Engineer: The target is MerR, a bacterial regulator of mercury resistance genes.
Target sequence: MPPFLPCRGAGRLTYRFRTIVRNQEEKMLTIGKLAQAGGVGVETVRFYQRRNLLGTPSRDGGIRRYDTEDVRRLRFIRKAQHAGFTLEEIRELIELDSGHDHHRAREMAETRLTKLDEQIAELQRAKQSLQRLATECAAGKSGSCPILDAFEV
Starting minibinder, 64 residues: DEDELAEELHQLFMRFEDSTNPVIRARAARKFEKVYRKFRKYAKDEEDKEFAERFYEKLEEKLQ
Where is the site?

Analyst: On a mostly helical surface, where the target's Phe47, Tyr48 and Leu87 lie among polar residues, including Glu43, Arg50, Arg51 and Gln81. The binder faces it with helices 1 and 3. All structures and binding verdicts here are computed, not measured.

Engineer: What does changing the binder by p.Asp3Glu/p.Asp48Thr/p.Phe51Tyr do?

Analyst: Predicted affinity decreases. Binder residue 48 trades its salt bridge with target Arg50 for a hydrogen bond, while residue 3 leaves target Arg51 to pair with Arg50. Tyr51 packs as phenylalanine did. No single cause stands out, and the start remains the working design.

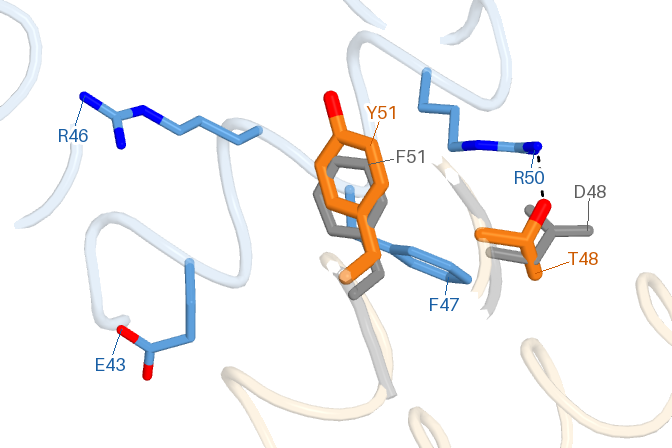
Binder substitutions p.Phe51Tyr/p.Asp48Thr near target Phe47 and Arg50, with old side chains gray, new ones orange and target residues blue. Here and below, any dashes link polar atoms that lie close in one sampled model; the text goes by what most predictions agree on, which may be fewer bonds.

Engineer: And p.Ala6Met/p.Phe13Leu/p.Met14Phe?

Analyst: The modelled interaction gets weaker. In helix 1, Met6 settles against target Phe47, but Leu13 loses touch with target Glu43. Residue 14 shifts from the target's Val40 and Thr44 toward Gln81 and His82. Their separate effects are unclear.

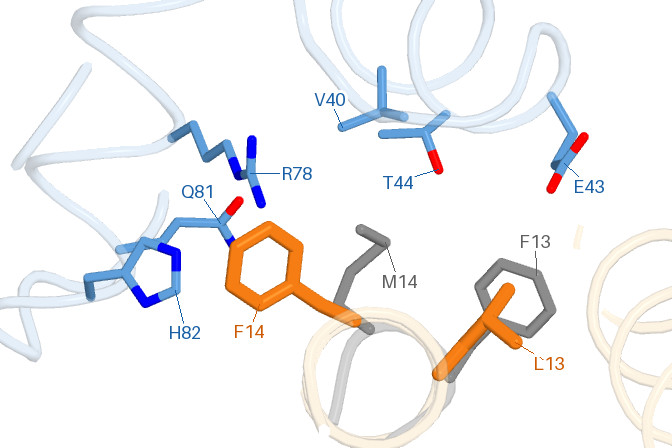
Substitutions p.Met14Phe/p.Phe13Leu, with target Glu43, Arg78 and His82.

Engineer: What about p.His10Gln/p.Met14Phe/p.Ser19Thr?

Analyst: This mutant is expected to be a stronger binder and becomes the working design. Gln10 keeps histidine's hydrogen bond to target Gln81 and packs against target Phe47 and Leu87. Phe14 lies against the target's Arg78, Gln81 and His82, while Thr19, in a loop, makes no lasting contact. Phe14 also appears in the previous mutant, so its value may depend on its neighbours.

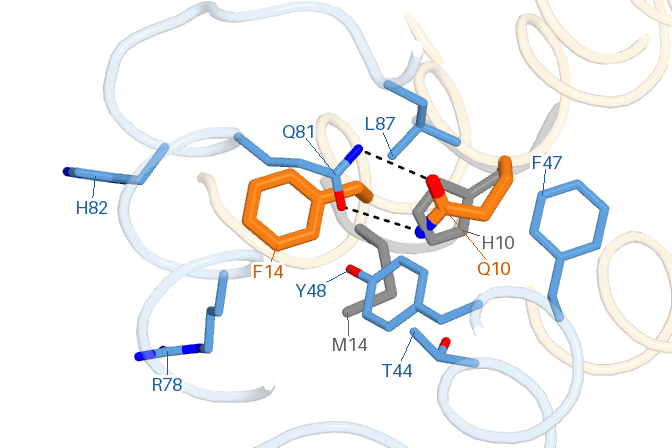
Substitutions p.His10Gln/p.Met14Phe, with target Phe47, Gln81, His82 and Leu87.

Engineer: On that background, p.Asp45Glu/p.Phe55Ile/p.Lys58Leu?

Analyst: Predicted affinity decreases sharply, and the model cannot place the binder reliably. In the working design, Phe55 covers the target's Glu43, Thr44 and Phe47, Lys58 pairs with Glu43, and Asp45 with target Arg50. Losing the ring or the positive charge could matter.

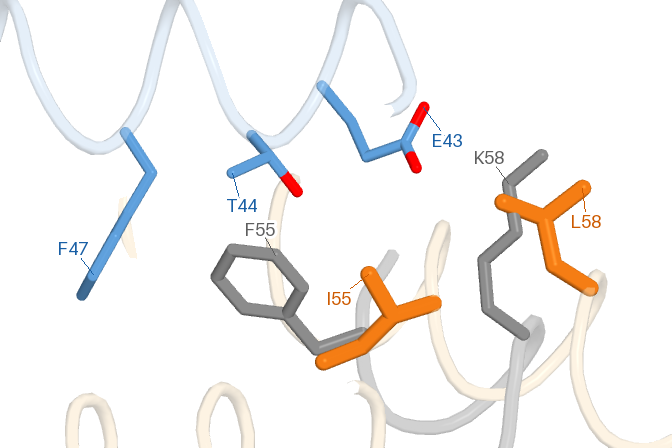
Substitutions p.Phe55Ile/p.Lys58Leu, with target Glu43, Thr44 and Phe47.

Engineer: How does p.Asp18Gln/p.Phe39Trp/p.Phe51Ser fare?

Analyst: It is predicted to be very damaging, leaving the binding geometry uncertain. Serine may be too small to replace Phe51 against target Phe47. Asp18's hydrogen bond to target His82 is also at stake, whereas the binder's Phe39 lies outside the interface.

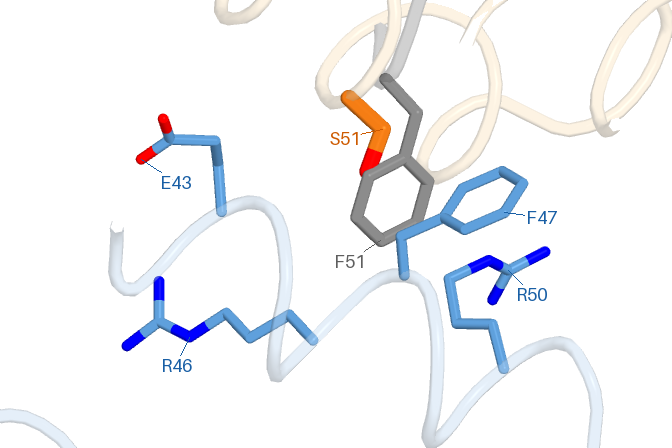
Substitution p.Phe51Ser, with target Arg46, Phe47 and Arg50.

Engineer: And p.Asp3Glu/p.Glu7His/p.Asp45Glu?

Analyst: The modelled interaction gets much weaker, with no dependable arrangement. All the replaced residues pair with target arginines. Two stay acidic, but histidine lacks the negative charge Glu7 offers Arg51 and Arg91, a plausible cost.

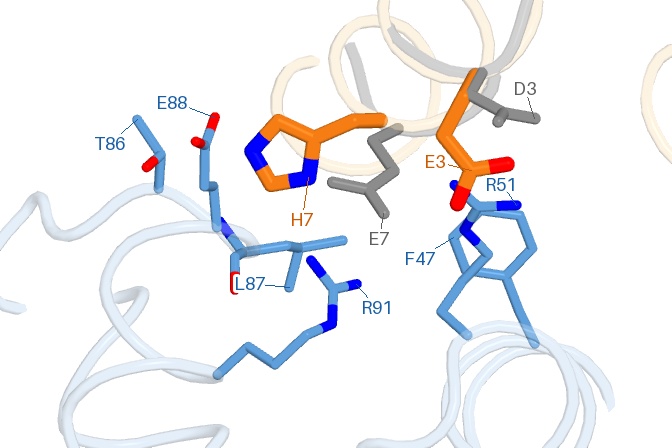
Substitutions p.Glu7His/p.Asp3Glu overlaid on the earlier pose, with target Arg51 and Arg91.

Engineer: What happens with p.Gln10Asn/p.Arg15Glu/p.Phe51Thr?

Analyst: It is expected to reduce affinity greatly. The shorter Asn10 still bonds to target Gln81 but misses target Leu87, which the binder's Gln11 also releases. Thr51 touches only target Phe47, and residue 15 stays clear of the target. Thinner packing may explain the loss.

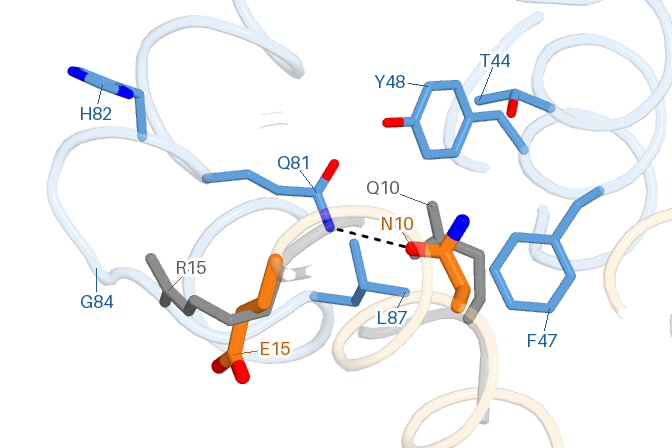
Substitutions p.Gln10Asn/p.Arg15Glu, with target Phe47, Gln81 and Leu87.

Engineer: And p.Gln10His/p.Phe55Trp/p.Tyr56Arg?

Analyst: A much weaker binder is expected. His10 retains glutamine's contacts and adds target Tyr48, while Trp55 keeps target Phe47 but loses Glu43 and Thr44. Residue 56 has no stable partner on the target either way. These contacts hardly explain so large a drop.

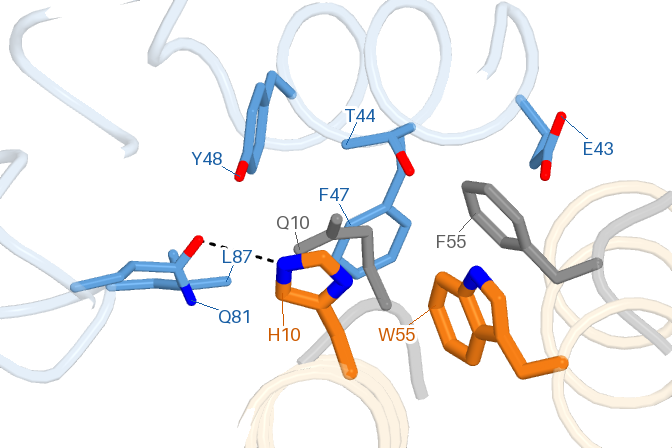
Substitutions p.Gln10His/p.Phe55Trp, with target Thr44, Phe47 and Tyr48.

Engineer: What about p.Gln10Arg/p.Phe13Tyr/p.Arg15Ala?

Analyst: Predicted affinity decreases steeply, and no trustworthy pose emerges. Binder residues 13 and 15 have little or no target contact beforehand. That suggests a long, charged arginine suits Gln10's place beside target Phe47 and Leu87 poorly.

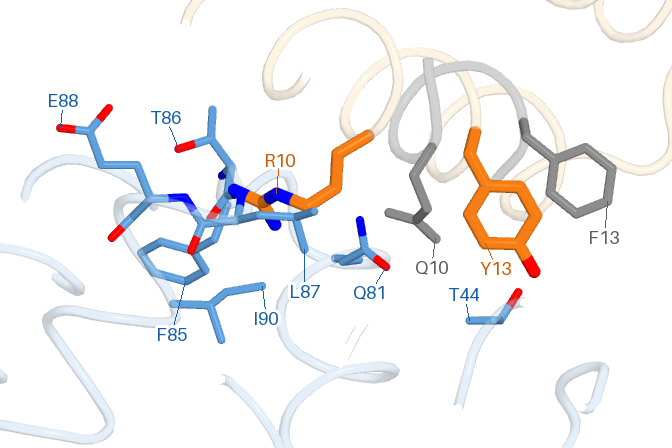
Substitutions p.Gln10Arg/p.Phe13Tyr overlaid on the earlier pose, with target Gln81 and Leu87.

Engineer: And p.Gln10Met/p.Phe51Tyr/p.Phe55His?

Analyst: This combination is predicted to be severely damaging, and its placement is unresolved. All three original residues touch target Phe47. Methionine cannot reproduce Gln10's hydrogen bond to target Gln81, and both rings become more polar, so several causes are possible.

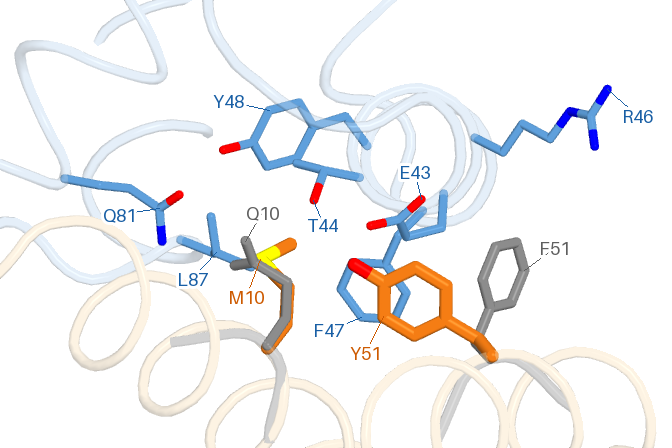
Substitutions p.Gln10Met/p.Phe51Tyr overlaid on the earlier pose, with target Phe47 and Gln81.

Engineer: How about p.Glu7Met/p.Phe14Ile/p.Arg15Ile?

Analyst: The modelled interaction gets far weaker. Met7 lies against target Leu87 and Glu88, without glutamate's salt bridges to Arg51 and Arg91. Ile14 only grazes the target where phenylalanine packs, and Ile15 stays away. Lost charge pairing and packing probably both contribute.

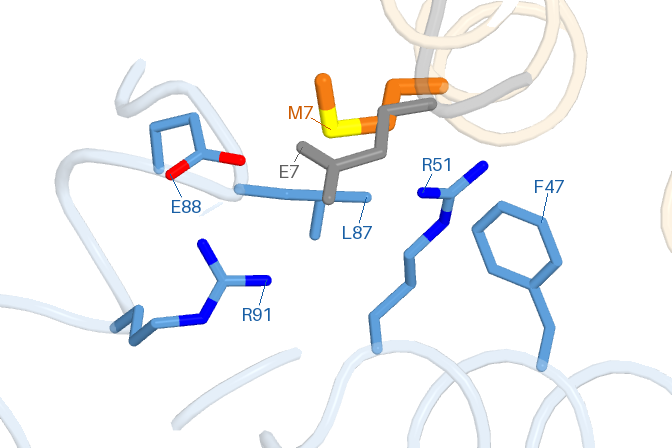
Substitution p.Glu7Met, with target Arg51, Leu87, Glu88 and Arg91.

Engineer: And p.Gln10Met/p.Asp18Asn/p.Phe55Tyr?

Analyst: Expect a large reduction in affinity. Met10 and Asn18 still pack but lose the hydrogen bonds to target Gln81 and His82, respectively. Tyr55 bonds to target Thr44 yet gives up Phe47, and the binder's Asp45 and Phe51 leave target Arg50.

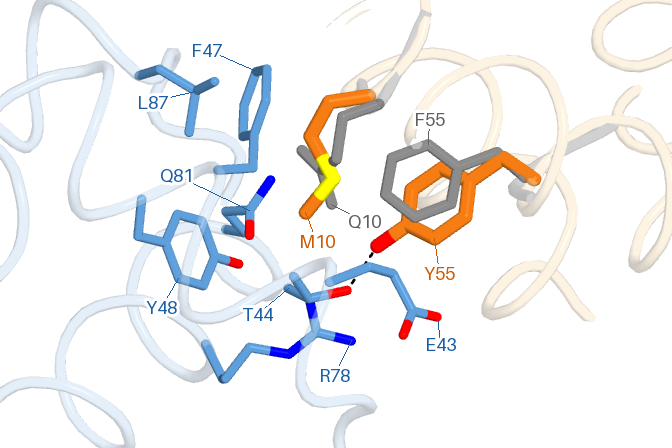
Substitutions p.Gln10Met/p.Phe55Tyr, with the old binder overlaid on the new pose near target Thr44, Phe47 and Gln81.

Engineer: What does p.Gln10Met/p.Phe14Met/p.Arg15Glu do?

Analyst: Predicted affinity decreases markedly. Met14 keeps phenylalanine's partners and Glu15 has none, but Met10 loses target Gln81 and Leu87, while the binder's Glu7 lets go of target Arg51. Packing alone seems insufficient at binder position 10.

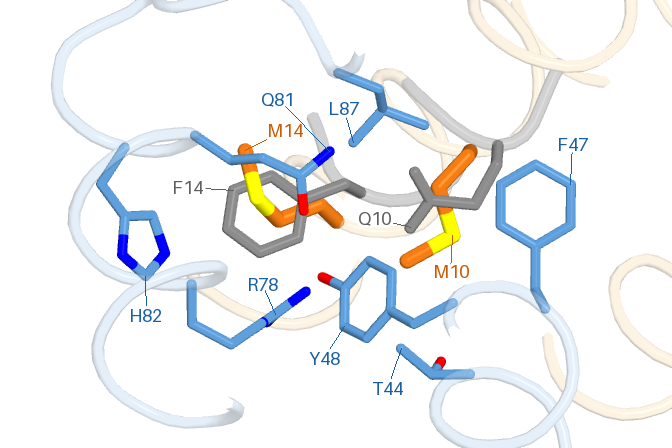
Substitutions p.Gln10Met/p.Phe14Met, with target Phe47, Gln81 and His82.

Engineer: And p.Asp3Phe/p.Phe14Trp/p.Phe51Val?

Analyst: This mutant is expected to be a far weaker binder. Trp14 and Val51 keep their predecessors' partners. Phe3 touches target Arg51 but cannot pair with its charge, and the binder's Glu7 loses its salt bridges too, suggesting an electrostatic cost.

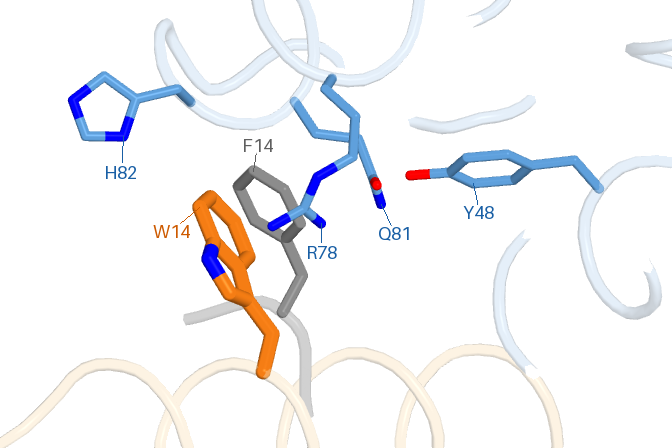
Substitution p.Phe14Trp, with target Arg78, Gln81 and His82.

Engineer: What about p.Phe13Leu/p.Asp45Leu/p.Glu47Asp?

Analyst: The modelled interaction gets drastically weaker, and the pose is doubtful. The binder's Phe13 only brushes the target, but its Asp45 and Glu47 pair with target Arg50. Removing one acid and shortening the other may disturb that pairing.

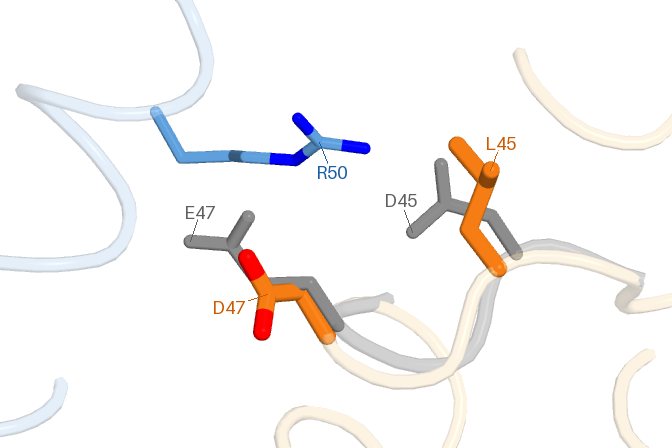
Substitutions p.Glu47Asp/p.Asp45Leu overlaid on the earlier pose, with target Arg50.

Engineer: And p.Asp48Gln/p.Arg54Asn/p.Lys58His?

Analyst: It is predicted to be highly damaging. Gln48 hydrogen-bonds to target Arg51 and Asn54 to target Glu43. However, binder residue 48 loses its salt bridge to Arg50, and His58 leaves Glu43. Neutral hydrogen bonds apparently fail to compensate here.

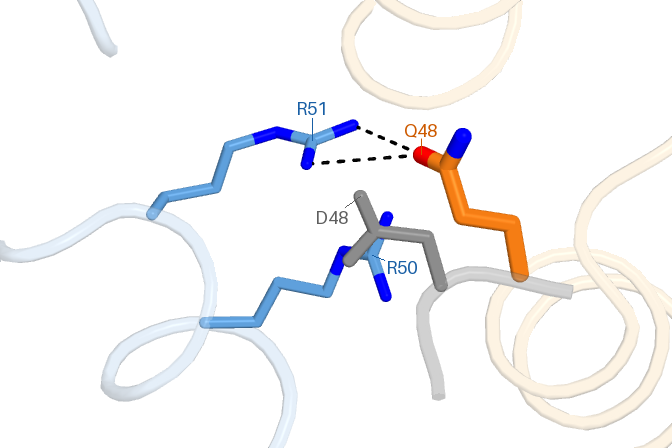
Substitution p.Asp48Gln, with target Arg50 and Arg51.

Engineer: What happens with p.Phe51Thr/p.Arg54Ile/p.Phe55Trp?

Analyst: Predicted affinity increases, making this the working design. Thr51 and Trp55 both pack against target Glu43 and Phe47, and hydrogen-bond to target Arg50 and Thr44, respectively. Ile54 takes over arginine's packing on Glu43. The binder's Gln10 gains a hydrogen bond to target Tyr48, though its Asp45 and Glu47 lose their salt bridges. Thr51 and Trp55 each appear in weaker mutants, so perhaps the smaller residue makes room for the larger ring a turn away.

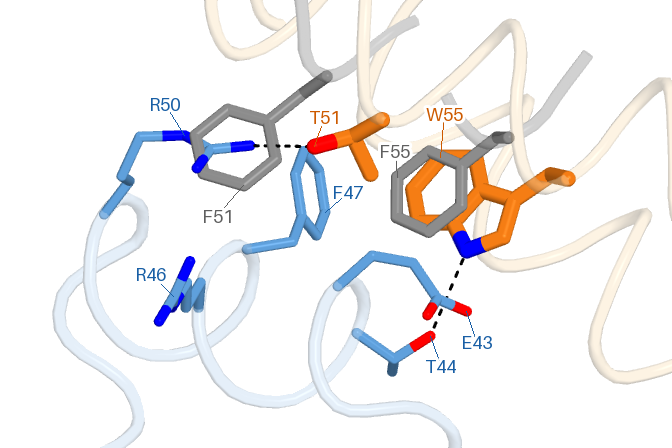
Substitutions p.Phe51Thr/p.Phe55Trp, with target Glu43, Thr44, Phe47 and Arg50.

Engineer: Which design is best overall?

Analyst: That one, carrying p.His10Gln/p.Met14Phe/p.Ser19Thr/p.Phe51Thr/p.Arg54Ile/p.Phe55Trp. Its interface is confidently modelled, and it is expected to be a much stronger binder than the start.
Final sequence: DEDELAEELQQLFFRFEDTTNPVIRARAARKFEKVYRKFRKYAKDEEDKETAEIWYEKLEEKLQ

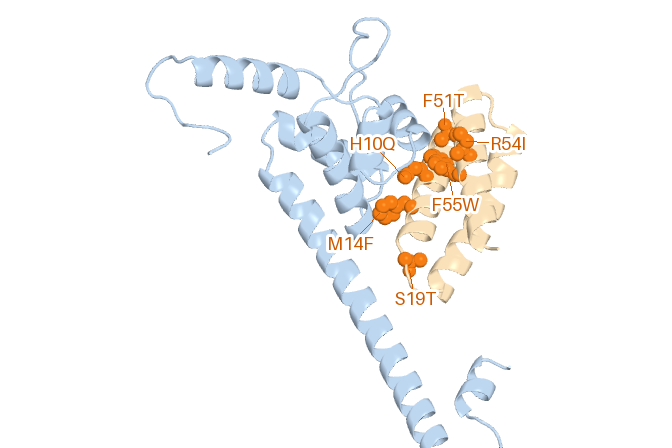
The final complex, with the target pale blue, the binder pale orange and side chains that differ from the start as orange spheres.

Engineer: So what does this target want?

Analyst: The predictions favor packing around target Phe47, combined with hydrogen bonds and complementary charges. On binder helix 1, that means acids at 3 and 7 facing target Arg51 and Arg91, glutamine at 10 reaching Tyr48 and Gln81, and glutamine at 11 by Leu87. Phenylalanine at 14 and aspartate at 18 meet target His82.

On helix 3, they favor Thr51, Ile54 and Trp55 as a set over target Glu43 and Phe47, flanked by Asp48 for target Arg50 and Arg51, and Lys58 for Glu43.

They disfavor combinations that remove the charge at binder positions 3, 7, 48 or 58, replace Gln10, or pull residue 55 off target Phe47. Since substitutions always come in groups, each single-position preference remains an inference.